Target, the ribosome assembly factor SBDS: MRIEADRFIDTLLHHPTGGTMVSLDNSVLARIEKGGKRYEALVDPDKIEDWKLDPSKFDLDDVMAMDEIFHDARGGERPTEEILMKTFETLDVGKILLIILQKGTIQLTTAQRKARVETMRQQIIHHIQTQAVDPRSKSPHPRTRIELALTESKYTVDPFKRLEEQVKDAITKLKPLIPLSFESVRLAFRIPGSSYGSVSNLLRSYQQKEGWLENGDWACVIEIPAGMKGDIIGQVLRRASEAEVKEL

Starting minibinder, 92 residues: SEIEKMLAKIFSKMSKEERAELVKELAEIMISYLNILGSLQDIKAVLRDALKNGDGDEEILEAQLALVKKLKRATSRAFVDTFDVVKIIFAQ

Computed backbone of the complex, before any changes:
């Protein structure tokens, strides 16, 4: 019975679709032991990170891959409402999930954990590369230089910790190994009015002030991390080859 | 439950081949529920983006989100209820 049910659900989860089917294979288990019984929820690991960044903007129902609480998620065994009320003093699935996330554990396979750690590691490296420069050259360190230094620092990547917090911790470990400077630069652009539409959305995220000149040119001042200077200038010039730039 | 006992009696009277064909039909229904859940997730994302960007009537968008969440819960329950029926068939 259990073996047949396990095969059935595994076959169903691998069924090919061309649509927006929910993938239960990519879900992870959040698990708690409470009142002598095990309770599990199927959660989206990426949505856990989003919820942790701003819990007030997300319902916990958004974190669940399927809006159910289980004794055994793989077998589809559900507790009765009586047991849920006795154990959690609520039938609100979102409140129960909060308890599981706060006091329980996330169950990942070794392969899932390794993949998630590597993804987070690459995000950390990218963030450092865009935010910091070599203070001698005023240019970003090559990605491989940062990656090698992170490896030698023996920093342990936590697949569920917030990215910004981990970047800060990683920088602390990297400072003895490579020189890092976290400088901002201010760039002033003058862009022909005919090119405004192709450039304005690119610069809007960093814009400190803007204005139109009497000759119809658009002027804009941005402030960015020094490591982004070359990339931003290159993108603007590809969109508006006659653009003028000046570092302030 | 009384419904589970009634289903067990019905399934015990079916041939092995008849039960296998029913399981295939139930599997197709369960796949349909997964597709519905995916579509509801996509709709929910669109509605949240509209609220975040101020695109449209906030009161109407919130009502639409509430309906989507209700449908997600109903569809999730239907999926698991259908799996319960499949497990009863396997127990025969």
């Amino acid at each position: 019975m259990r073996i047949e049910a396990d095969r059935f659900i595994d076959t169903l989860l691998h069924h090919p679709t061309g649509g927006t089917m929910v993938s239960l294979d990519n879900s992870v288990l959040a698990r708690i032991e409470k009142g002598g019984k095990r309770y599990e929820a199927l959660v989206d690991p990426d949505k856990i990170e989003d919820w942790k960044l701003d819990p007030s903007k997300f319902d916990l129902d958004d974190v669940m891959a399927m809006d159910e609480i289980f004794h055994d998620a793989r077998g589809g065994e559900r507790p009765t409402e009586e047991i849920l009320m006795k154990t959690f003093e609520t039938l609100d699935v979102g409140k129960i999930l909060l308890i599981i996330l706060q006091k329980g554990t996330i169950q990942l396979t070794t392969a899932q954990r390794k993949a998630r750690v590597e993804t987070m590691r690459q995000q950390i490296i990218h963030h450092i590369q865009t935010q910091a420069v070599d203070p001698r050259s005023k240019s970003p360190h090559p990605r491989t230089r940062i990656e090698l230094a992170l490896t030698e620092s023996k920093y342990t990547v936590d697949p569920f910790k917030r990215l910004e917090e981990q970047v800060k911790d990683a920088i602390t470990k990297l400072k003895p190994l490579i020189p890092l400077s976290f400088e901002s630069v201010r760039l002033a652009f003058r862009i022909p009015g005919s090119s405004y539409g192709s450039v304005s959305n690119l610069l809007r995220s960093y814009q400190q002030k803007e204005g139109w000149l009497e000759n119809g040119d658009w002027a804009c001042v941005i402030e960015i991390p020094a490591g982004m200077k070359g990339d931003i200038i290159g993108q603007v010039l590809r969109r508006a080859s006659e653009a003028e730039v000046k570092e302030l | 439950s009384e419904i589970e006992k009634m289903l067990a009696k019905i399934f015990s009277k079916m041939s092995k081949e008849e039960r296998a064909e029913l399981v295939k039909e139930l599997a197709e229904i369960m796949i349909s529920y997964l597709n519905i859940l995916g579509s509801l997730q996509d709709i929910k994302a669109v509605l949240r983006d509209a609220l975040k960007n101020g695109d449209g009537d906030e009161e109407i968008l919130e009502a639409q989100l509430a309906l989507v969440k209700k449908l997600k819960r109903a569809t999730s329950r239907a999926f698991v209820d259908t799996f319960d029926v499949v497990k009863i068939i396997f127990a025969q």

The binder meets the target with its second and third helices. The site includes a nonpolar helical face around target Phe8, Ile9 and Leu12, and loops bearing Met21, Val22, Met66 and Phe70. The target also presents an acidic stretch from Asp59 to Glu68 and a positively charged loop residue, Arg78. All structures here are predictions, and effects on binding are computed from them, not measured. Each design is compared with the baseline, the best design so far, which at first is the starting sequence.

The first design changes binder serine 39 to leucine and aspartate 81 to serine. Ser39, in helix 2, grazes target Thr20, while Asp81, in helix 3, forms a salt bridge with target Arg78. Predicted binding is weaker. The binder cannot be placed reliably, so there are no new contacts to read. Loss of the charge pair is a plausible cause, but the two replacements cannot be separated.

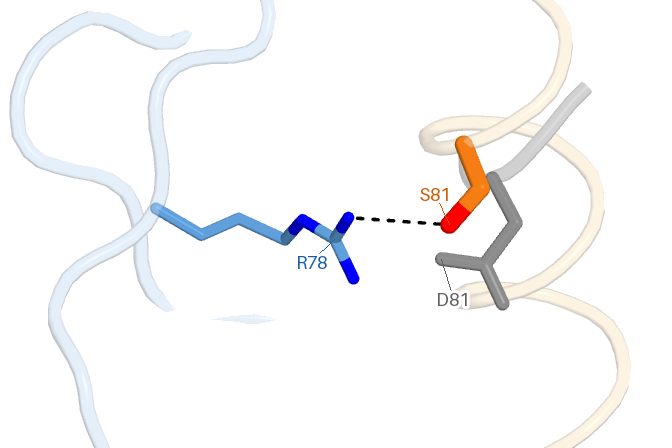
Aspartate 81 to serine beside target Arg78, with the old side chain gray, the new one orange and target residues blue. Each close-up shows one of several predicted models, with close polar atoms joined by dashes; the description keeps to bonds found in a majority of the models.

Next, binder valine 80 goes to glutamine. The valine, in helix 3, rests against target Phe70 and Arg78. This design is a poorer predicted binder and yields no dependable model of the complex. A flexible polar amide may be a bad match for an aromatic ring and the hydrocarbon stem of an arginine.

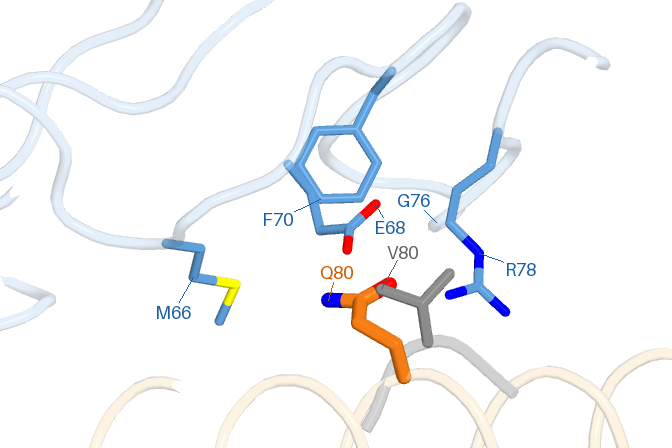
Valine 80 to glutamine, with target Met66, Phe70 and Arg78.

Two helix 3 replacements come together, arginine 73 to lysine and aspartate 81 to asparagine. Arg73 only brushes target Asp67, and Asp81 pairs with target Arg78. The combination is predicted to be harmful, and the starting sequence remains the baseline. The binding geometry is again uncertain. Lysine preserves a charge whereas asparagine removes one, which casts suspicion on position 81 without isolating it.

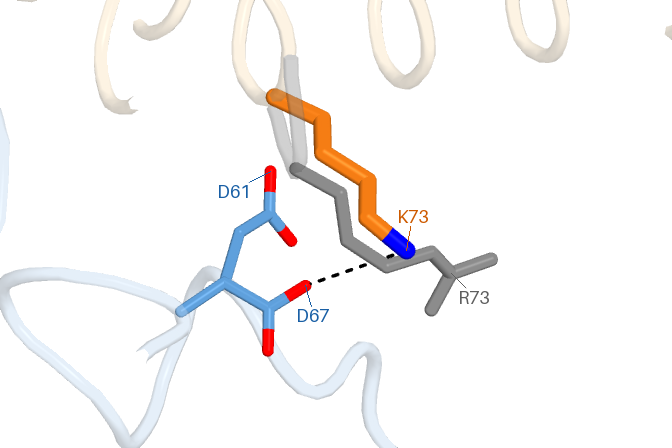
Arginine 73 to lysine, with target Asp61 and Asp67.

In helix 2, the next design changes glutamine 41 to lysine and lysine 52 to tyrosine. Gln41 makes marginal contact with target Asp62, and Lys52 has no consistent partner. Predicted binding is stronger, and both replacements enter the baseline. Tyr52 just reaches target Lys57, and Lys41 lies near the like charge of target Lys47, so neither shows an obvious local benefit. Elsewhere, binder Lys44 gains a salt bridge to target Asp59, and binder Lys72 gains one to target Asp62. Relocating a positive charge may help the binder settle against the acidic stretch, though neither replacement can be credited alone.

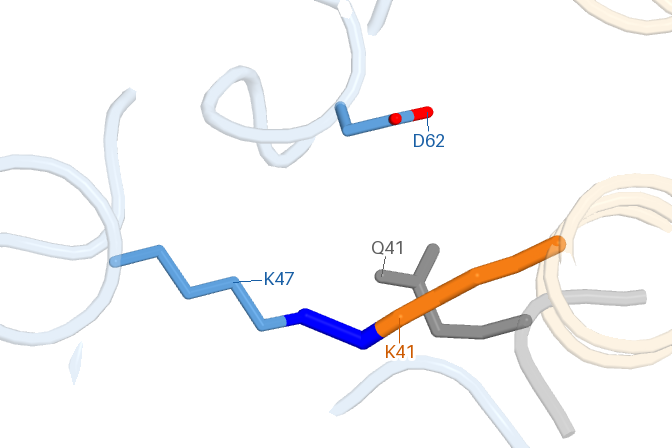
Glutamine 41 to lysine, with target Lys47 and Asp62.

On this background, binder aspartate 42 goes to lysine, reversing the charge of a helix 2 residue that hydrogen-bonds to target Thr20. The result is a far better predicted binder and becomes the baseline. Lys42 lies against Thr20, and binder Lys72 adds a salt bridge to target Asp61. Binder Leu34 recovers its starting contact with target Met21 and its backbone hydrogen bond to target Val22, although binder Phe79 leaves target Ile9. Removing a negative charge from a face that approaches an acidic target probably helps.

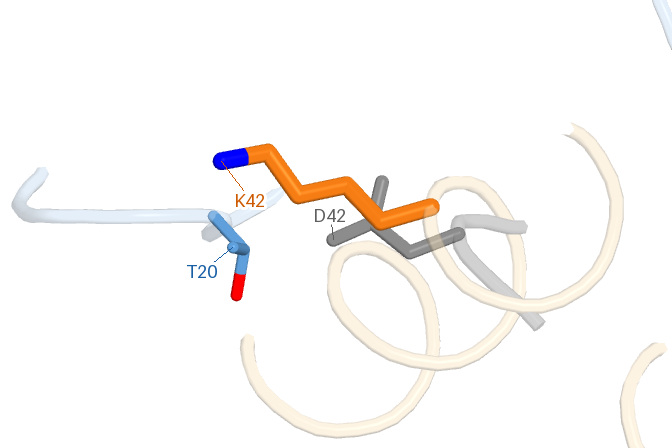
Aspartate 42 to lysine beside target Thr20.

Binder aspartate 81 to alanine, made alone, trims the partner of target Arg78 to a methyl group. Predicted binding is much weaker. Ala81 makes no lasting contact with the target, and the effect spreads to helix 2, where Leu34 and Asn35 lose target Met21 and the backbone bond to target Val22 disappears. The salt bridge seems to help position the whole binder.

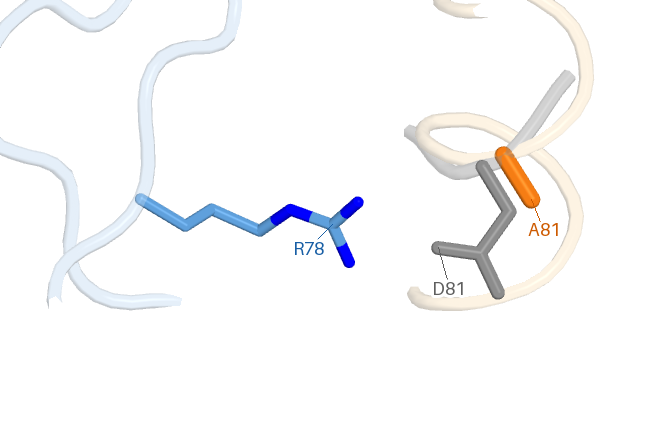
Aspartate 81 to alanine, with target Arg78.

One turn along helix 3, aspartate 84 goes to glutamate. Asp84 also forms a salt bridge with target Arg78. The replacement is predicted to be harmless but brings no gain, so the baseline keeps Asp84. Glu84 only skims target Gly76 and Arg78, and several nonpolar contacts shift elsewhere. A close charge pair appears less important here than at position 81.

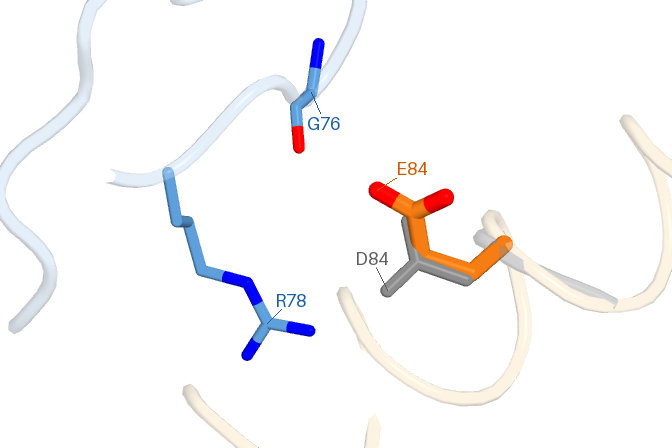
Aspartate 84 to glutamate, with target Gly76 and Arg78.

The next replacement, binder aspartate 81 to glutamine, offers target Arg78 a longer, neutral amide in place of a carboxylate. This is a much poorer predicted binder. Gln81 hardly reaches the arginine, binder Leu34 again loses its hold on target Met21 and Val22, and binder Arg77 ends up near the like charge of target Arg78. Together with the alanine result, this suggests that position 81 needs a negative charge and that polarity alone is insufficient.

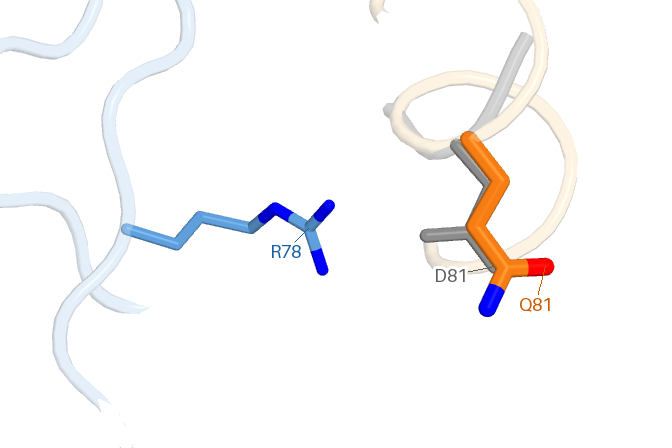
Aspartate 81 to glutamine, with target Arg78.

Binder lysine 42, which leans on target Thr20, now goes to asparagine. Predicted binding is essentially unchanged, and Lys42 stays. Asn42 has only a glancing contact with Thr20. Since a neutral residue does about as well as a positive one, the earlier gain here probably owes more to removing aspartate than to adding lysine.

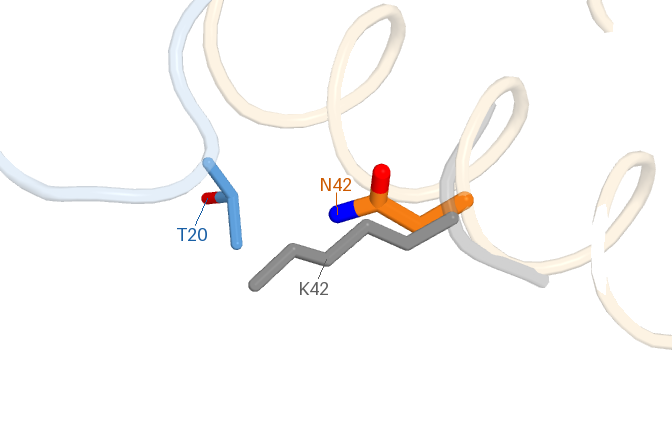
Lysine 42 to asparagine beside target Thr20.

Near the end of helix 3, phenylalanine 90 goes to leucine. The ring covers target Glu4, Ala5 and Phe8. The design is a comparable predicted binder, and the baseline stands. Leu90 retains only Phe8, while neighboring binder Ala91 picks up target Met1. A smaller nonpolar side chain seems sufficient at this edge of the interface.

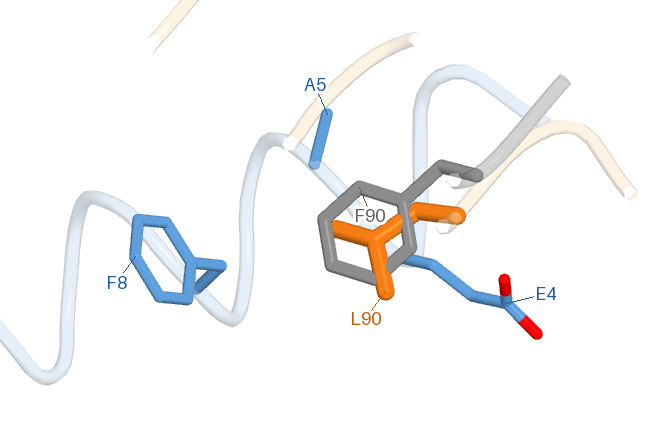
Phenylalanine 90 to leucine, with target Glu4, Ala5 and Phe8.

Leucine 34 to valine shortens a side chain in helix 2. Leu34 nestles against target Met21 and Leu24, and its backbone hydrogen-bonds to that of target Val22. The replacement is predicted to be harmful. Val34 keeps only the Leu24 contact, and binder Phe79 loses its own contact with that residue. Valine, which branches close to the backbone, probably lacks the reach and shape to fit this loop.

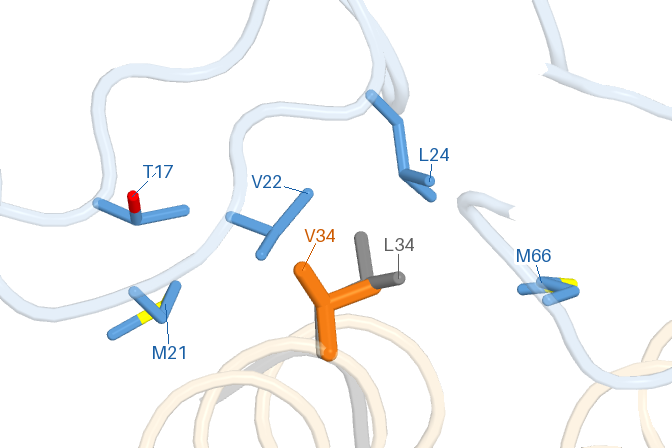
Leucine 34 to valine, with target Met21, Val22 and Leu24.

Also in helix 2, one design changes methionine 30 to glutamine and isoleucine 31 to leucine. Met30 sits against target Phe8 and Leu12, and Ile31 against target Leu12 and His15. Predicted binding is weaker for the pair. Gln30 contacts target Met1 instead, Leu31 keeps only His15, and binder Val23 and Ala27 both come away from Phe8. A polar amide on this nonpolar face is a likely cause, although the altered branching at position 31 may contribute.

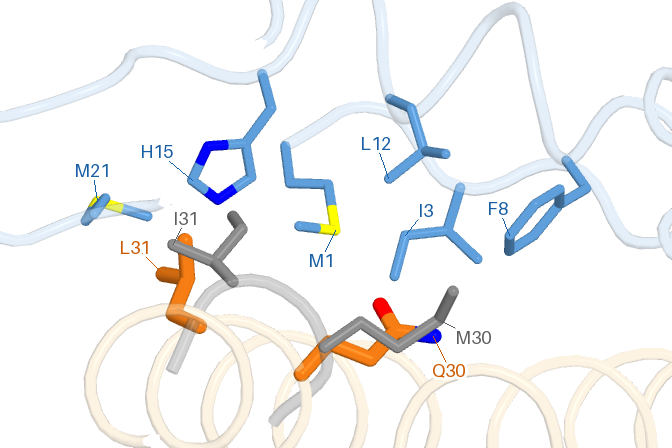
Methionine 30 to glutamine and isoleucine 31 to leucine, with target Met1, Phe8, Leu12 and His15.

Binder leucine 34 to isoleucine preserves the size of the residue that meets target Met21, Val22 and Leu24, but moves its branch point. The design is a poorer predicted binder, so Leu34 remains. Like valine, Ile34 holds only Leu24 and lacks the backbone bond, and binder Asn35 also loses Met21. Nonpolar volume is apparently not enough, as both results point to a poor fit for branching at the beta carbon.

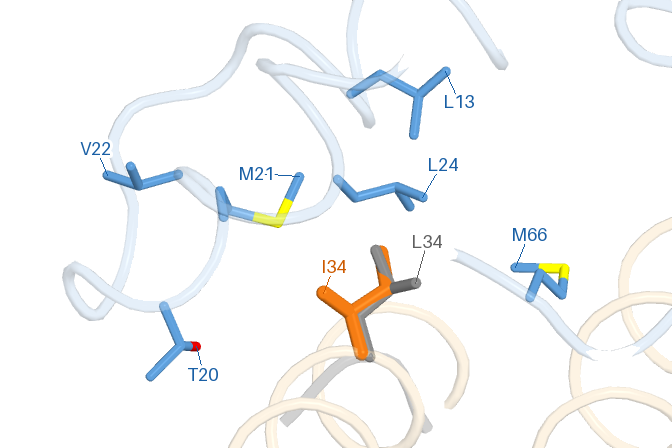
Leucine 34 to isoleucine, with target Met21, Val22 and Leu24.

Binder serine 39 goes to glutamine. In the current baseline, the serine hydrogen-bonds to target Thr20. Predicted binding stays about level, and the replacement is not carried forward. Gln39 touches Thr20 only lightly, while binder Phe83 gains contact with target Ala5. The hydrogen bond may contribute little, perhaps because water can readily take its place.

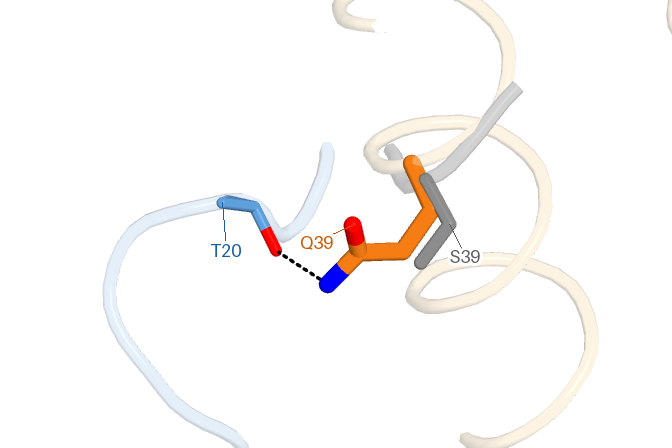
Serine 39 to glutamine beside target Thr20.

Valine 80 to tyrosine puts a large ring on helix 3, where the valine now contacts target Phe70, Gly76 and Arg78. The replacement is predicted to be helpful and joins the baseline. Tyr80 keeps those partners and extends to target Ile9 and Met66. Binder Leu34 also gains target Leu13 and Met66, and binder Tyr52 gains a hydrogen bond to target Asp54, though some other contacts lapse. The ring likely fills nonpolar space that valine leaves open and that glutamine suits poorly.

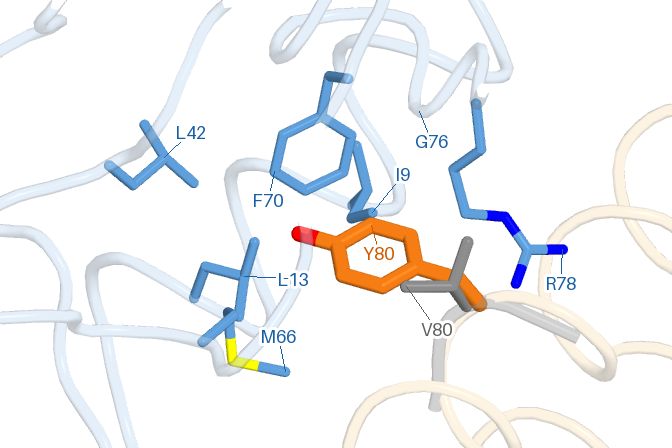
Valine 80 to tyrosine, with target Ile9, Met66, Phe70, Gly76 and Arg78.

Binder tyrosine 52 to histidine shrinks the ring that hydrogen-bonds to target Asp54 and lies along target Lys57. There is little change in predicted binding, and Tyr52 is retained. His52 has no persistent target contact, so the tyrosine's interactions look dispensable. The earlier paired gain may therefore come from adding Lys41 or removing Lys52, which this design does not distinguish.

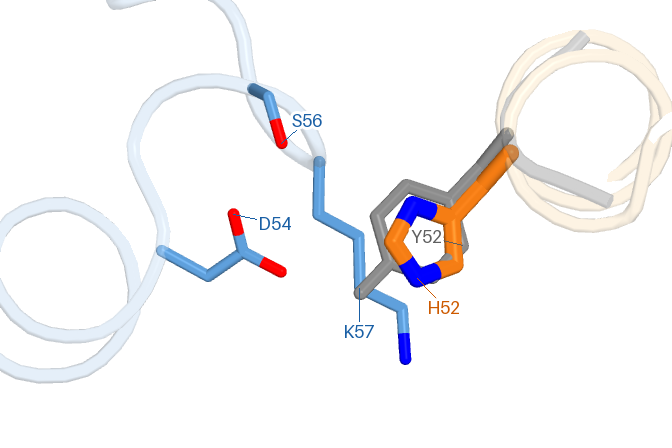
Tyrosine 52 to histidine, with target Asp54, Ser56 and Lys57.

In helix 3, lysine 72 goes to tyrosine. The lysine forms salt bridges with target Asp61, Asp62 and Asp67. This design is a poorer predicted binder than the baseline. Tyr72 still touches Asp67 and hydrogen-bonds to the backbone of target Ala65, but binder Lys41 loses its own bond there, and binder Lys44 loses its bridge to target Asp59. A neutral hydroxyl probably cannot stand in for a positive charge among clustered carboxylates.

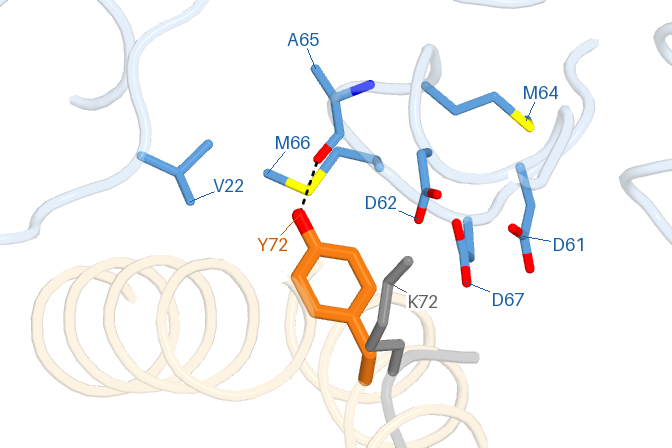
Lysine 72 to tyrosine, with target Asp61, Asp62, Ala65 and Asp67.

Another helix 3 design changes serine 76 to aspartate and tyrosine 80 to phenylalanine. Ser76 tucks against target Met66 and Asp67 and hydrogen-bonds to the latter's backbone, while Tyr80 spans the patch around target Ile9 and Phe70. Predicted binding is far weaker, and neither replacement is kept. Asp76 preserves the serine's contacts but sets a negative charge beside Asp67. Phe80 loses Ile9, and binder Lys41 loses its backbone partners, target Met64 and Ala65. Charge repulsion is the likelier explanation, but a cost from losing the tyrosine hydroxyl cannot be excluded.

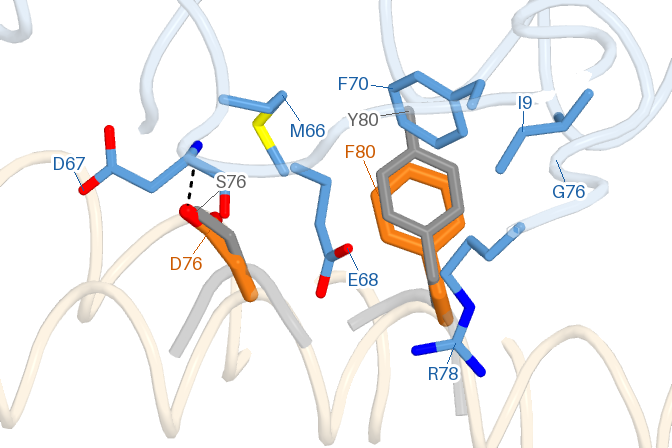
Serine 76 to aspartate and tyrosine 80 to phenylalanine, with target Ile9, Met66, Asp67 and Phe70.

The best design overall carries glutamine 41 to lysine, aspartate 42 to lysine, lysine 52 to tyrosine and valine 80 to tyrosine. It is a far better predicted binder than the start, and its interface is modelled with confidence.

Its sequence: SEIEKMLAKIFSKMSKEERAELVKELAEIMISYLNILGSLKKIKAVLRDALYNGDGDEEILEAQLALVKKLKRATSRAFYDTFDVVKIIFAQ

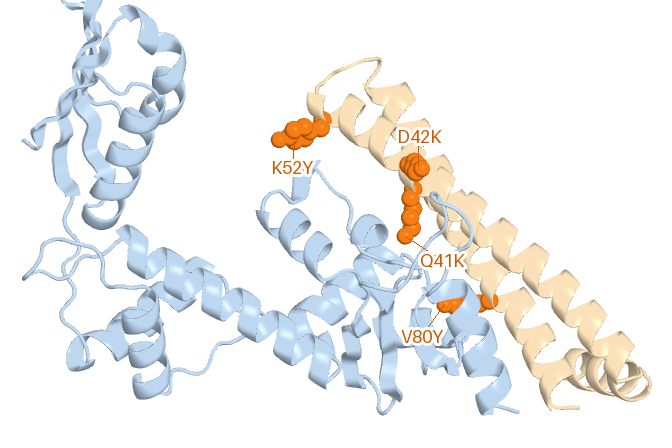
The whole final complex, with the target pale blue, the binder pale orange and the side chains that differ from the start as orange spheres.

Against this target, the predictions favor a closely fitted nonpolar core flanked by complementary charges. Binder Met30, Ile31, Phe79 and Phe83 cover the target helix around Phe8, Ile9 and Leu12. Position 34 prefers leucine, which reaches target Met21, and position 80 does best with tyrosine, which spans target Ile9, Met66 and Phe70. The target's acidic stretch is best met by a positive binder surface, including Lys44, Arg48 and Lys72, with a neutral or positive residue at position 42. Target Arg78 calls for aspartate at binder position 81. Binder positions 39, 52, 84 and 90 tolerate the single replacements tried.

The predictions argue against neutralizing binder Asp81 or Lys72, against aspartate at 42, against beta-branching at 34 and against glutamine at 80. With less certainty, because each comes paired with another replacement, they also disfavor a polar side chain at binder position 30 and an acidic one at 76.